A tryptophan on a short helix was the landmark of this site on the target, a bacteriophage protein (possibly just one domain of it). The binder was a helical miniprotein of 76 residues.

Target sequence: MSKQVQILLSRPLTVNLGTDEHGRAITVKLQAGLQSVEQEVAENWFVKAHCQELTQEDVENGELQKQVEQLQGDLKILQEQSDEATKTIEKLKGDVQEKDKEISDLKIQLAKAQAPESKPKEAPKAKEQPKEA

Starting binder: KREARRALRAMRRQLRRDVREEPAGARKLRRVWRESPASRRQAERYIRQLAGGEGAEREVRSFMREIDAMIAAADQ

A model of the two together, with the target as the first chain:
């Protein structure tokens, strides 16, 4: 993993790092504001000529921004987990309703058999198949 | 080659613009130039690489002279 250095730029900057094996220019585009860059980029003469001095407040703001992004990611994951749990609960509620209906049907069939008719009807089978969780 | 020279001209234009438009632009460039001989040598190397071929040394001198002029103007 490359070393990262924080820099502060007042405006967007296109930095040249020389040429590659094929003679093509190696360029990096940097945005304005506080950002982390490779150490090689931070030490580049053109970058150093454009950098503003970092304050303690700037460093703290950068760290807080990273924390906000992390927490937003965590919130999204937790929301997805909550949605899945809700789906499972709704499925289980449906299963309970199906069993209650089966019980109600069995009670009706039992009442018919107790009204001196021949044999009671066959008891209802298992409830509706549960949904996968 | 042609792409590299285009990048060189773009870098030169951007430096001129930034020094002119930013209040501290020339001062930051001057500080880097005076306090870091390595940065000056790095600039020469990259400019020479981008210019390529014959005439590269002339281009290096031209760009370095322009940088010196921008710094000198800031010392007024």
């Amino acid at each position: 993993m490359s070393k990262q250095v924080q820099i502060l730029l007042s405006r967007p900057l296109t930095v040249n790092l020389g040429t590659d094996e094929h003679g093509r220019a190696i360029t990096v585009k940097l945005q304005a504001g506080l950002q982390s860059v490779e150490q090689e980029v931070a030490e580049n003469w053109f970058v150093k000529a454009h950098c503003q001095e970092l304050t303690q407040e700037d460093v703290e703001n950068g760290e807080l921004q990273k924390q906000v992004e992390q927490l937003q990611g965590d919130l999204k994951i937790l929301q997805e987990q909550s949605d899945e749990a809700t789906k499972t609960i709704e499925k289980l509620k449906g299963d309970v309703q199906e069993k209650d209906k089966e019980i109600s049907d069995l009670k009706i069939q039992l009442a018919k058999a107790q009204a001196p008719e021949s044999k009671p009807k066959e008891a209802p089978k298992a409830k509706e198949q549960p949904k996968e969780a | 080659k042609r792409e590299a020279r285009r990048a060189l001209r773009a870098m030169r234009r951007q430096l001129r613009r930034d020094v002119r438009e930013e209040p501290a632009g020339a001062r930051k460039l001057r500080r880097v130039w005076r306090e870091s001989p390595a940065s000056r040598r790095q600039a020469e190397r990259y400019i020479r690489q981008l210019a390529g071929g014959e005439g590269a040394e002339r281009e290096v001198r031209s760009f370095m002279r322009e940088i010196d002029a921008m710094i000198a103007a800031a010392d007024q």

Every structure and outcome here was computed by prediction, not measured in an assay.

In the starting model, that tryptophan, target W45, was surrounded by binder M11, L15, W33, Q42, A43 and I67. The binder also reached the target's neighbouring helical residues F46, K48 and H50, a loop bearing R11, and the strands between N16 and A25. Each design below made one mutation in the binder and was compared with the baseline, the best design up to that point.

## Design 1: A43Q

Carrying A43Q, the binder was predicted to bind far worse than the baseline. Binder A43, on helix 3, had rested against target W45. With glutamine there, the binder could not be placed reliably, so its new contacts were unknown. A plausible reading was that a space suited to a methyl group could not take a longer, polar side chain. Alanine stayed.

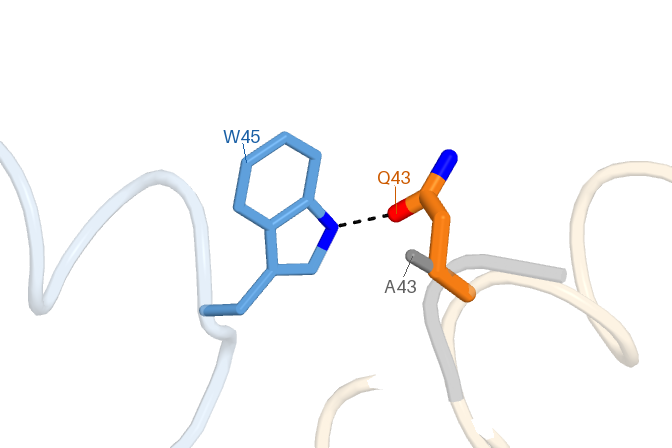
A43Q beside target W45, with the old side chain in gray, the new one in orange and the target in blue. Here and below, any dashes link polar atoms that lie close in one sampled model; some don't hold up in repeat predictions, and the text doesn't count them.

## Design 2: I67F

Introducing I67F sharply lowered predicted binding, and the mutation was dropped. Binder I67 had reached target W45 from helix 4, whereas the variant had no dependable binding arrangement. Both side chains are hydrophobic, so the likelier problem was the size and shape of the rigid ring.

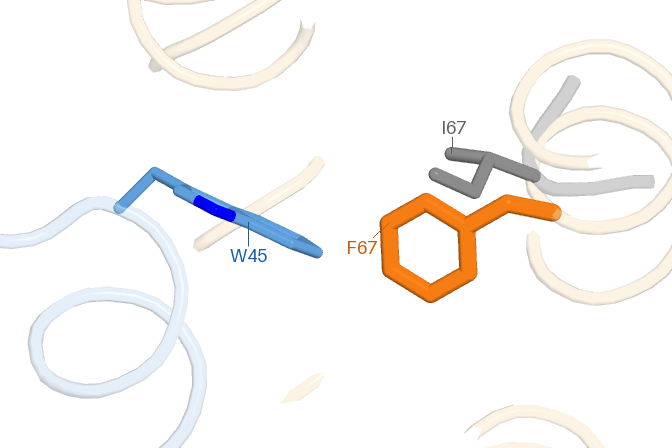
I67F near target W45, with the variant laid onto the earlier design's pose.

## Design 3: S36W

In the S36W variant, the modelled interaction was preserved, and the baseline stood. Binder S36, in a loop, had only grazed target K48. Tryptophan packed against that lysine, and binder L29 met target A49, but hydrogen bonds were lost from binder S39 to target K48 and from binder K28 to the target's H50 backbone. Gains and losses may have cancelled.

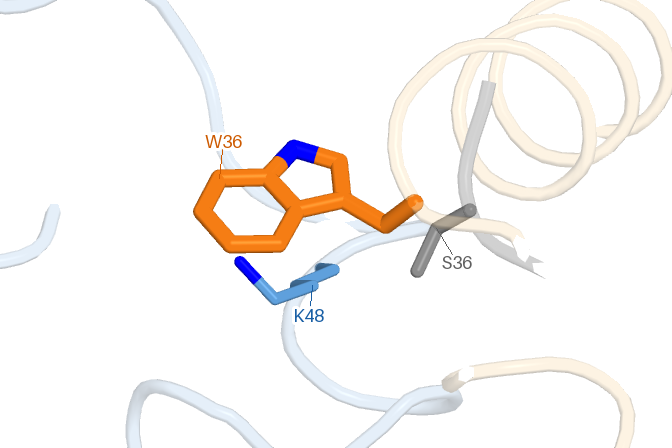
S36W beside target K48.

## Design 4: M11F

The M11F variant was one to drop, with weaker predicted binding. On helix 1, binder M11 had lain against target W45 and F46. Methionine can bend to follow aromatic faces, and phenylalanine may have been too stiff and broad to do the same, although the variant's placement was too uncertain to show this.

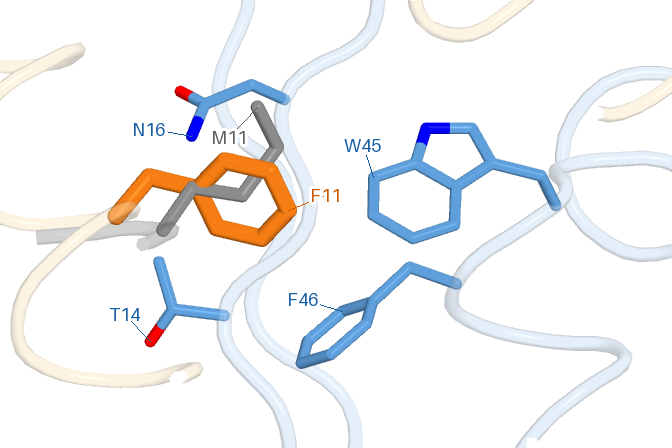
M11F among target T14, N16, W45 and F46.

## Design 5: K1S

Carrying K1S, the binder improved in predicted binding and became the new baseline. Its N-terminal lysine had scarcely reached target G23, while serine formed a hydrogen bond to that residue's backbone. Glycine offers only backbone to a partner, and a short polar residue may have settled against it more readily than a long, mobile one.

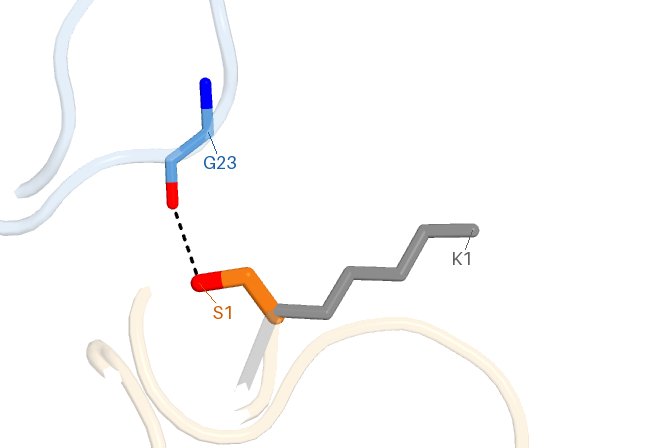
K1S beside target G23.

## Design 6: K28R

Introducing K28R left predicted binding intact, and lysine was retained. Binder K28, on helix 2, had hydrogen-bonded to the backbone of target H50. Arginine bonded to the backbone of target A49 instead and leaned on H50. The charge was conserved, and one backbone partner seemed about as good as the other.

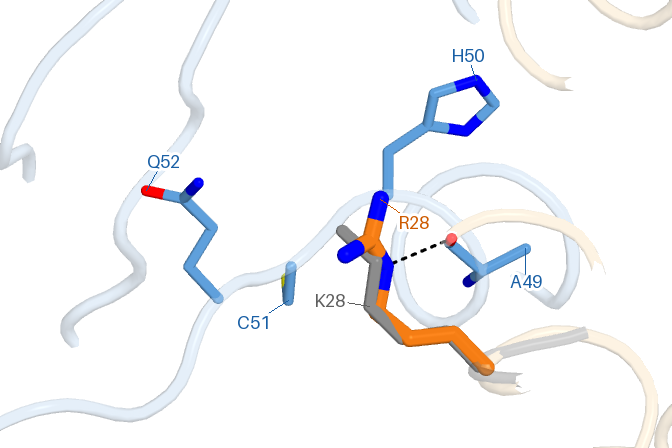
K28R near target A49, H50, C51 and Q52.

## Design 7: W33Y

In the W33Y variant, the computed interaction was greatly weakened, so tryptophan stayed. Binder W33, on helix 2, had packed against target W45, and the tyrosine version yielded no trustworthy model of the complex. Aromatic character alone was apparently insufficient: tyrosine's smaller ring may have covered too little, or its hydroxyl may have suited the nonpolar surroundings poorly.

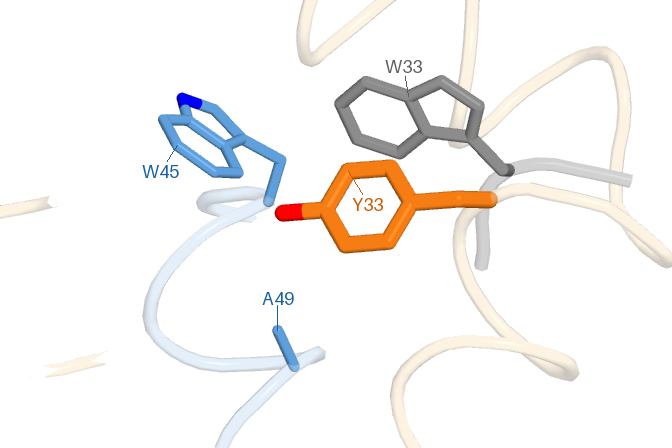
W33Y beside target W45 and A49.

## Design 8: E3Q

The E3Q variant brought no predicted gain or loss and was set aside. Binder E3, early in helix 1, had made only glancing contact with target R24 and A25. Glutamine, whose amide can donate a hydrogen bond, bonded to the A25 backbone and packed against that residue. These added contacts did not explain the unchanged result.

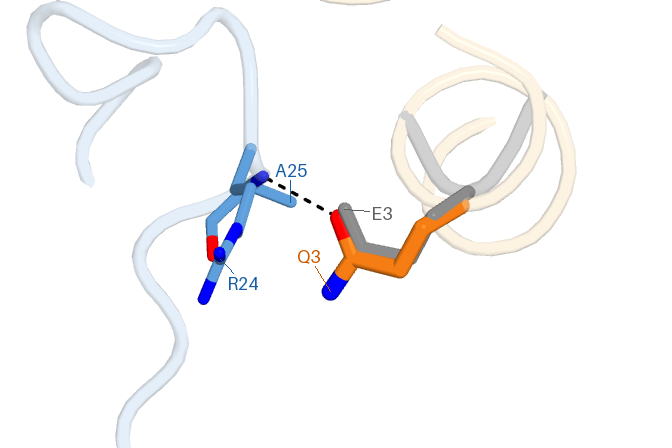
E3Q near target R24 and A25.

## Design 9: Y46L

Carrying Y46L, the binder was predicted to bind better, and the mutation joined K1S in the baseline. Binder Y46, on helix 3, had lain against L17 and G18 of a target strand. Leucine kept only L17. Elsewhere, binder M11 gained packing with target N16, and binder D18 lost its packing with target R11. The contacts gave no clear explanation, though a smaller aliphatic side chain may have fitted the strand more comfortably.

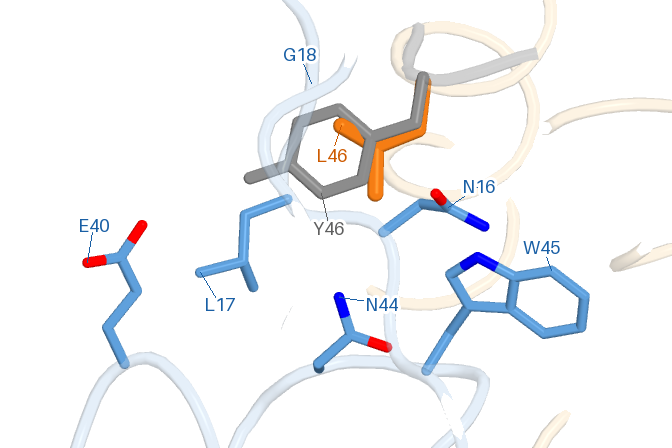
Y46L among target N16, L17, G18, E40, N44 and W45.

## Design 10: L46I

Introducing L46I raised predicted binding further, and isoleucine was carried forward. Where binder L46 had touched target L17 alone, I46 spanned N16, L17 and G18. Leucine and isoleucine are isomers, which pointed to shape as the cause. Branching nearer the backbone probably laid the side chain along the strand without the bulk of tyrosine.

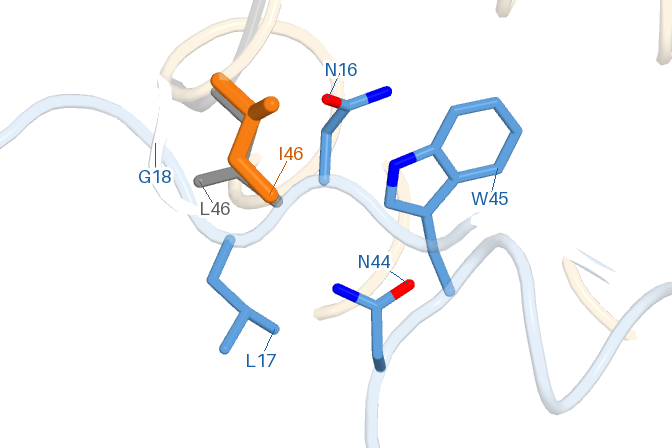
L46I among target N16, L17, G18, N44 and W45.

## Design 11: D18N

In the D18N variant, the predicted interaction was preserved, and aspartate stayed. Binder D18, on helix 1, had made a salt bridge with target R11 and a hydrogen bond to target H50. Neutral asparagine gave up both, still packed against H50, and bonded to the target's A49 backbone. Binder Q14 gained packing and a backbone hydrogen bond at target T14, and binder R17 settled against target R11, perhaps compensating for the lost charge pair.

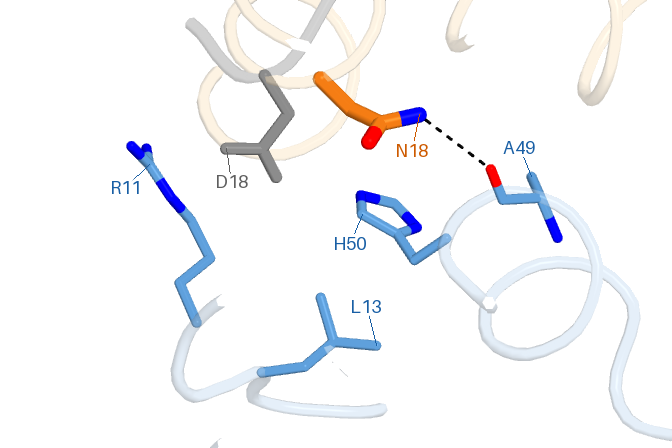
D18N near target R11, L13, A49 and H50.

## Design 12: D18E

The D18E variant was neither a gain nor a loss in modelled binding and was not adopted. The longer acid kept the salt bridge to target R11 and the packing against H50, but not the hydrogen bond to H50. Binder Q14 bonded to the target's T14 backbone, while binder R17 and K28 met target R11 and A49, respectively. Together with D18N, this suggested that the position accepted several polar arrangements.

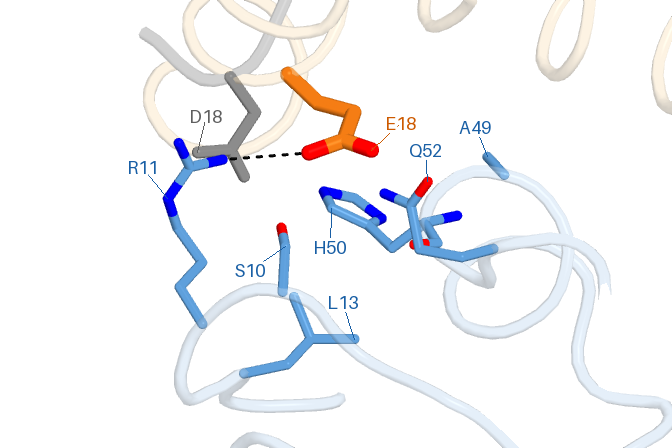
D18E near target S10, R11, L13, A49, H50 and Q52.

## Design 13: V32W

Carrying V32W, the binder was impaired in predicted binding, so valine remained. Binder V32, on helix 2, had touched target K48. Tryptophan also reached target W45 and A49, and binder D18 packed against target R11, but the hydrogen bond from binder S39 to target K48 disappeared. Wider contact need not mean a better fit, and the large ring may have crowded an already occupied region.

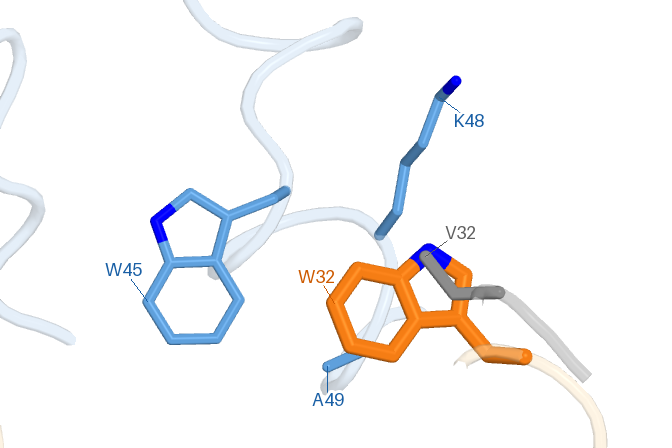
V32W beside target W45, K48 and A49.

## Design 14: E21D

Introducing E21D left computed binding about where it was, and the baseline did not change. Binder E21, at the end of helix 1, had formed a salt bridge with target R11, which the shorter aspartate hardly reached. The loss may have mattered little because binder D18 and E22 also paired with that arginine.

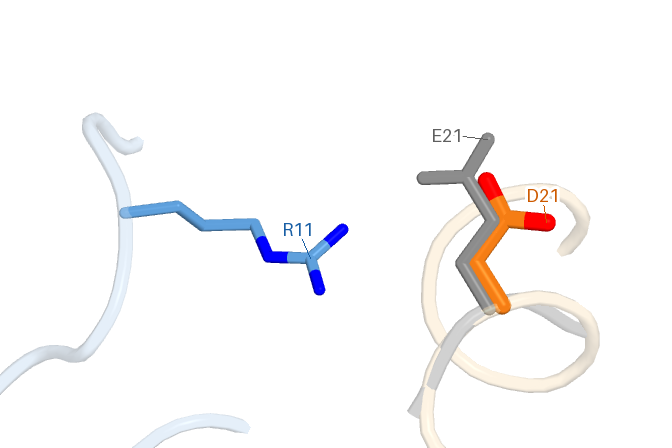
E21D beside target R11.

## Design 15: K28R with I46 in place

In the K28R variant of the updated baseline, the predicted interaction was again preserved, and lysine again stayed. Arginine moved the backbone hydrogen bond from target H50 to A49 and packed against both. At target R11, binder D18 gained packing while binder E22 lost its salt bridge. As before, the exchange appeared roughly even.

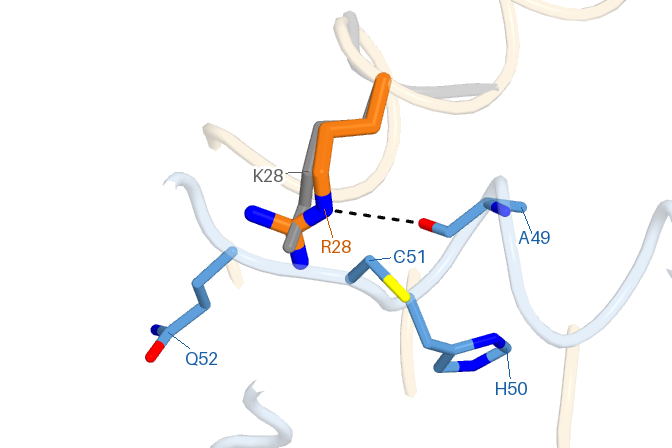
K28R near target A49, H50, C51 and Q52.

## Design 16: L15F

The L15F variant offered no predicted gain or loss, so leucine was kept. Binder L15, on helix 1, had contacted target W45 and F46, whereas phenylalanine touched only F46. Target W45 lost packing from binder Q42 but gained it from binder L29, and binder K28 traded its bond to the target's H50 backbone for packing against A49. The neighbours seemed able to adjust around the ring without profiting from it.

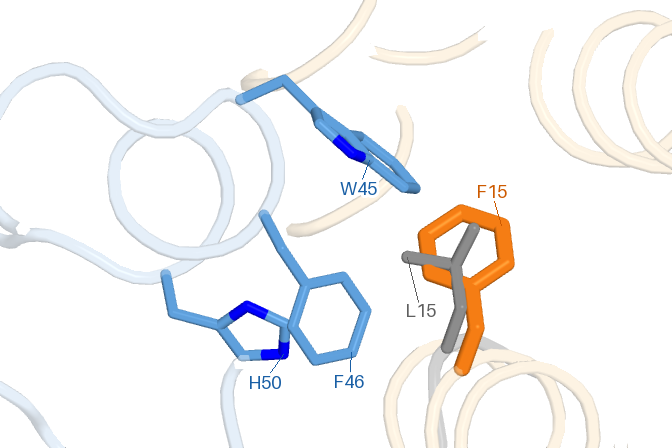
L15F beside target W45, F46 and H50.

## Design 17: I67W

Carrying I67W, the binder was severely impaired in predicted binding, and isoleucine stayed. Unlike binder I67, which packed against target W45, the tryptophan found no consistent contact with the target. Binder K28 also lost its hydrogen bond to the target's H50 backbone. Both aromatic replacements at position 67 had fared badly, suggesting room for only a compact side chain.

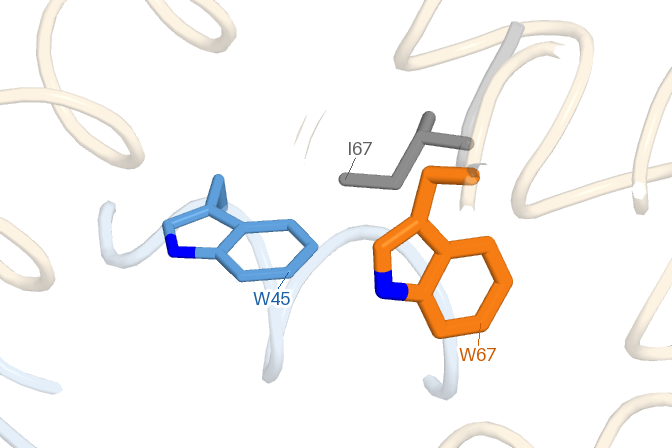
I67W shown with target W45.

## Design 18: G25I

Introducing G25I raised predicted binding, and the mutation entered the baseline. Binder G25, on helix 2, had made no lasting contact with the target, but isoleucine covered target A49 and H50. Binder D18, K28 and L29 gained packing against target R11, A49 and W45, respectively, although K28 lost its bond to the H50 backbone. The new side chain probably filled an empty space, and replacing glycine may also have steadied the helix.

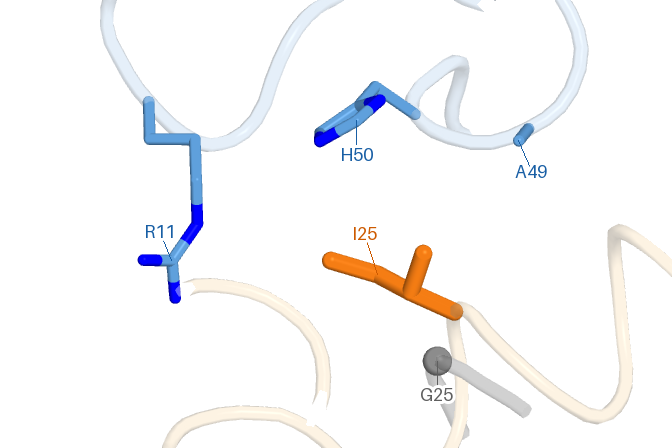
G25I near target R11, A49 and H50.

## Design 19: S36W with S1, I25 and I46 in place

In this S36W variant, the modelled interaction was once more preserved, and serine was retained. Tryptophan turned a faint contact with target K48 into packing, while binder S39 lost its hydrogen bond to that lysine. Seeing this trade on two different baselines suggested that the ring and the hydrogen bond competed for the same partner.

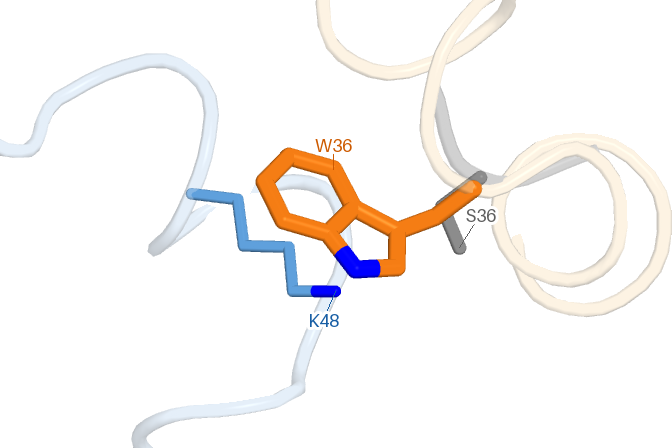
S36W beside target K48.

## What the predictions favoured

The best design overall was design 18, which differed from the start by K1S/G25I/Y46I. It was predicted to bind far better than the starting binder, and its interface was modelled with confidence.

Final binder: SREARRALRAMRRQLRRDVREEPAIARKLRRVWRESPASRRQAERIIRQLAGGEGAEREVRSFMREIDAMIAAADQ

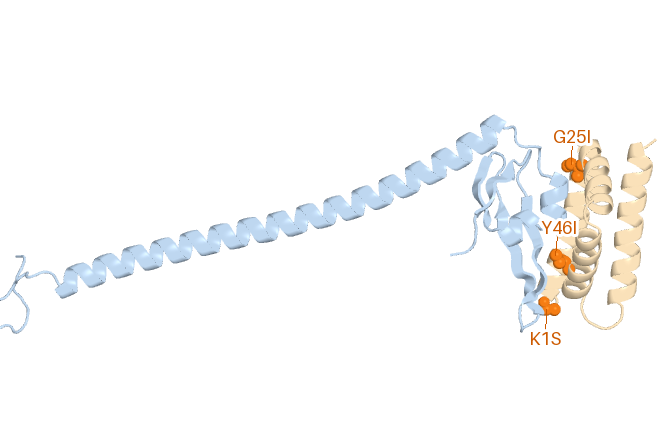
The whole final complex, with the target in pale blue, the binder in pale orange and the side chains changed by K1S/G25I/Y46I as orange spheres.

Above all, the predictions favoured a closely fitted hydrophobic pocket around target W45 and its neighbour F46. On the binder, that meant flexible methionine at 11, tryptophan at 33, small alanine at 43 and compact isoleucine at 67, supported by L15 and L29. Position 15 also tolerated phenylalanine.

Beside that pocket, they favoured branched aliphatic side chains. At binder position 46, facing the target strand from N16 to G18, isoleucine ranked above leucine and leucine above tyrosine. At position 25, isoleucine covered target A49 and H50 where glycine could not. Farther out, a small polar serine at position 1 suited the backbone of target G23.

The polar rim was more forgiving. Binder D18, E21 and E22 offered acids to target R11, and binder K28 offered a hydrogen bond to the target backbone, but single conservative changes at 18, 21 and 28 made little predicted difference. The changes to avoid clustered around target W45: glutamine at binder position 43, phenylalanine at 11, tryptophan at 32, either of those aromatics at 67, and tyrosine in place of the broad tryptophan ring at 33.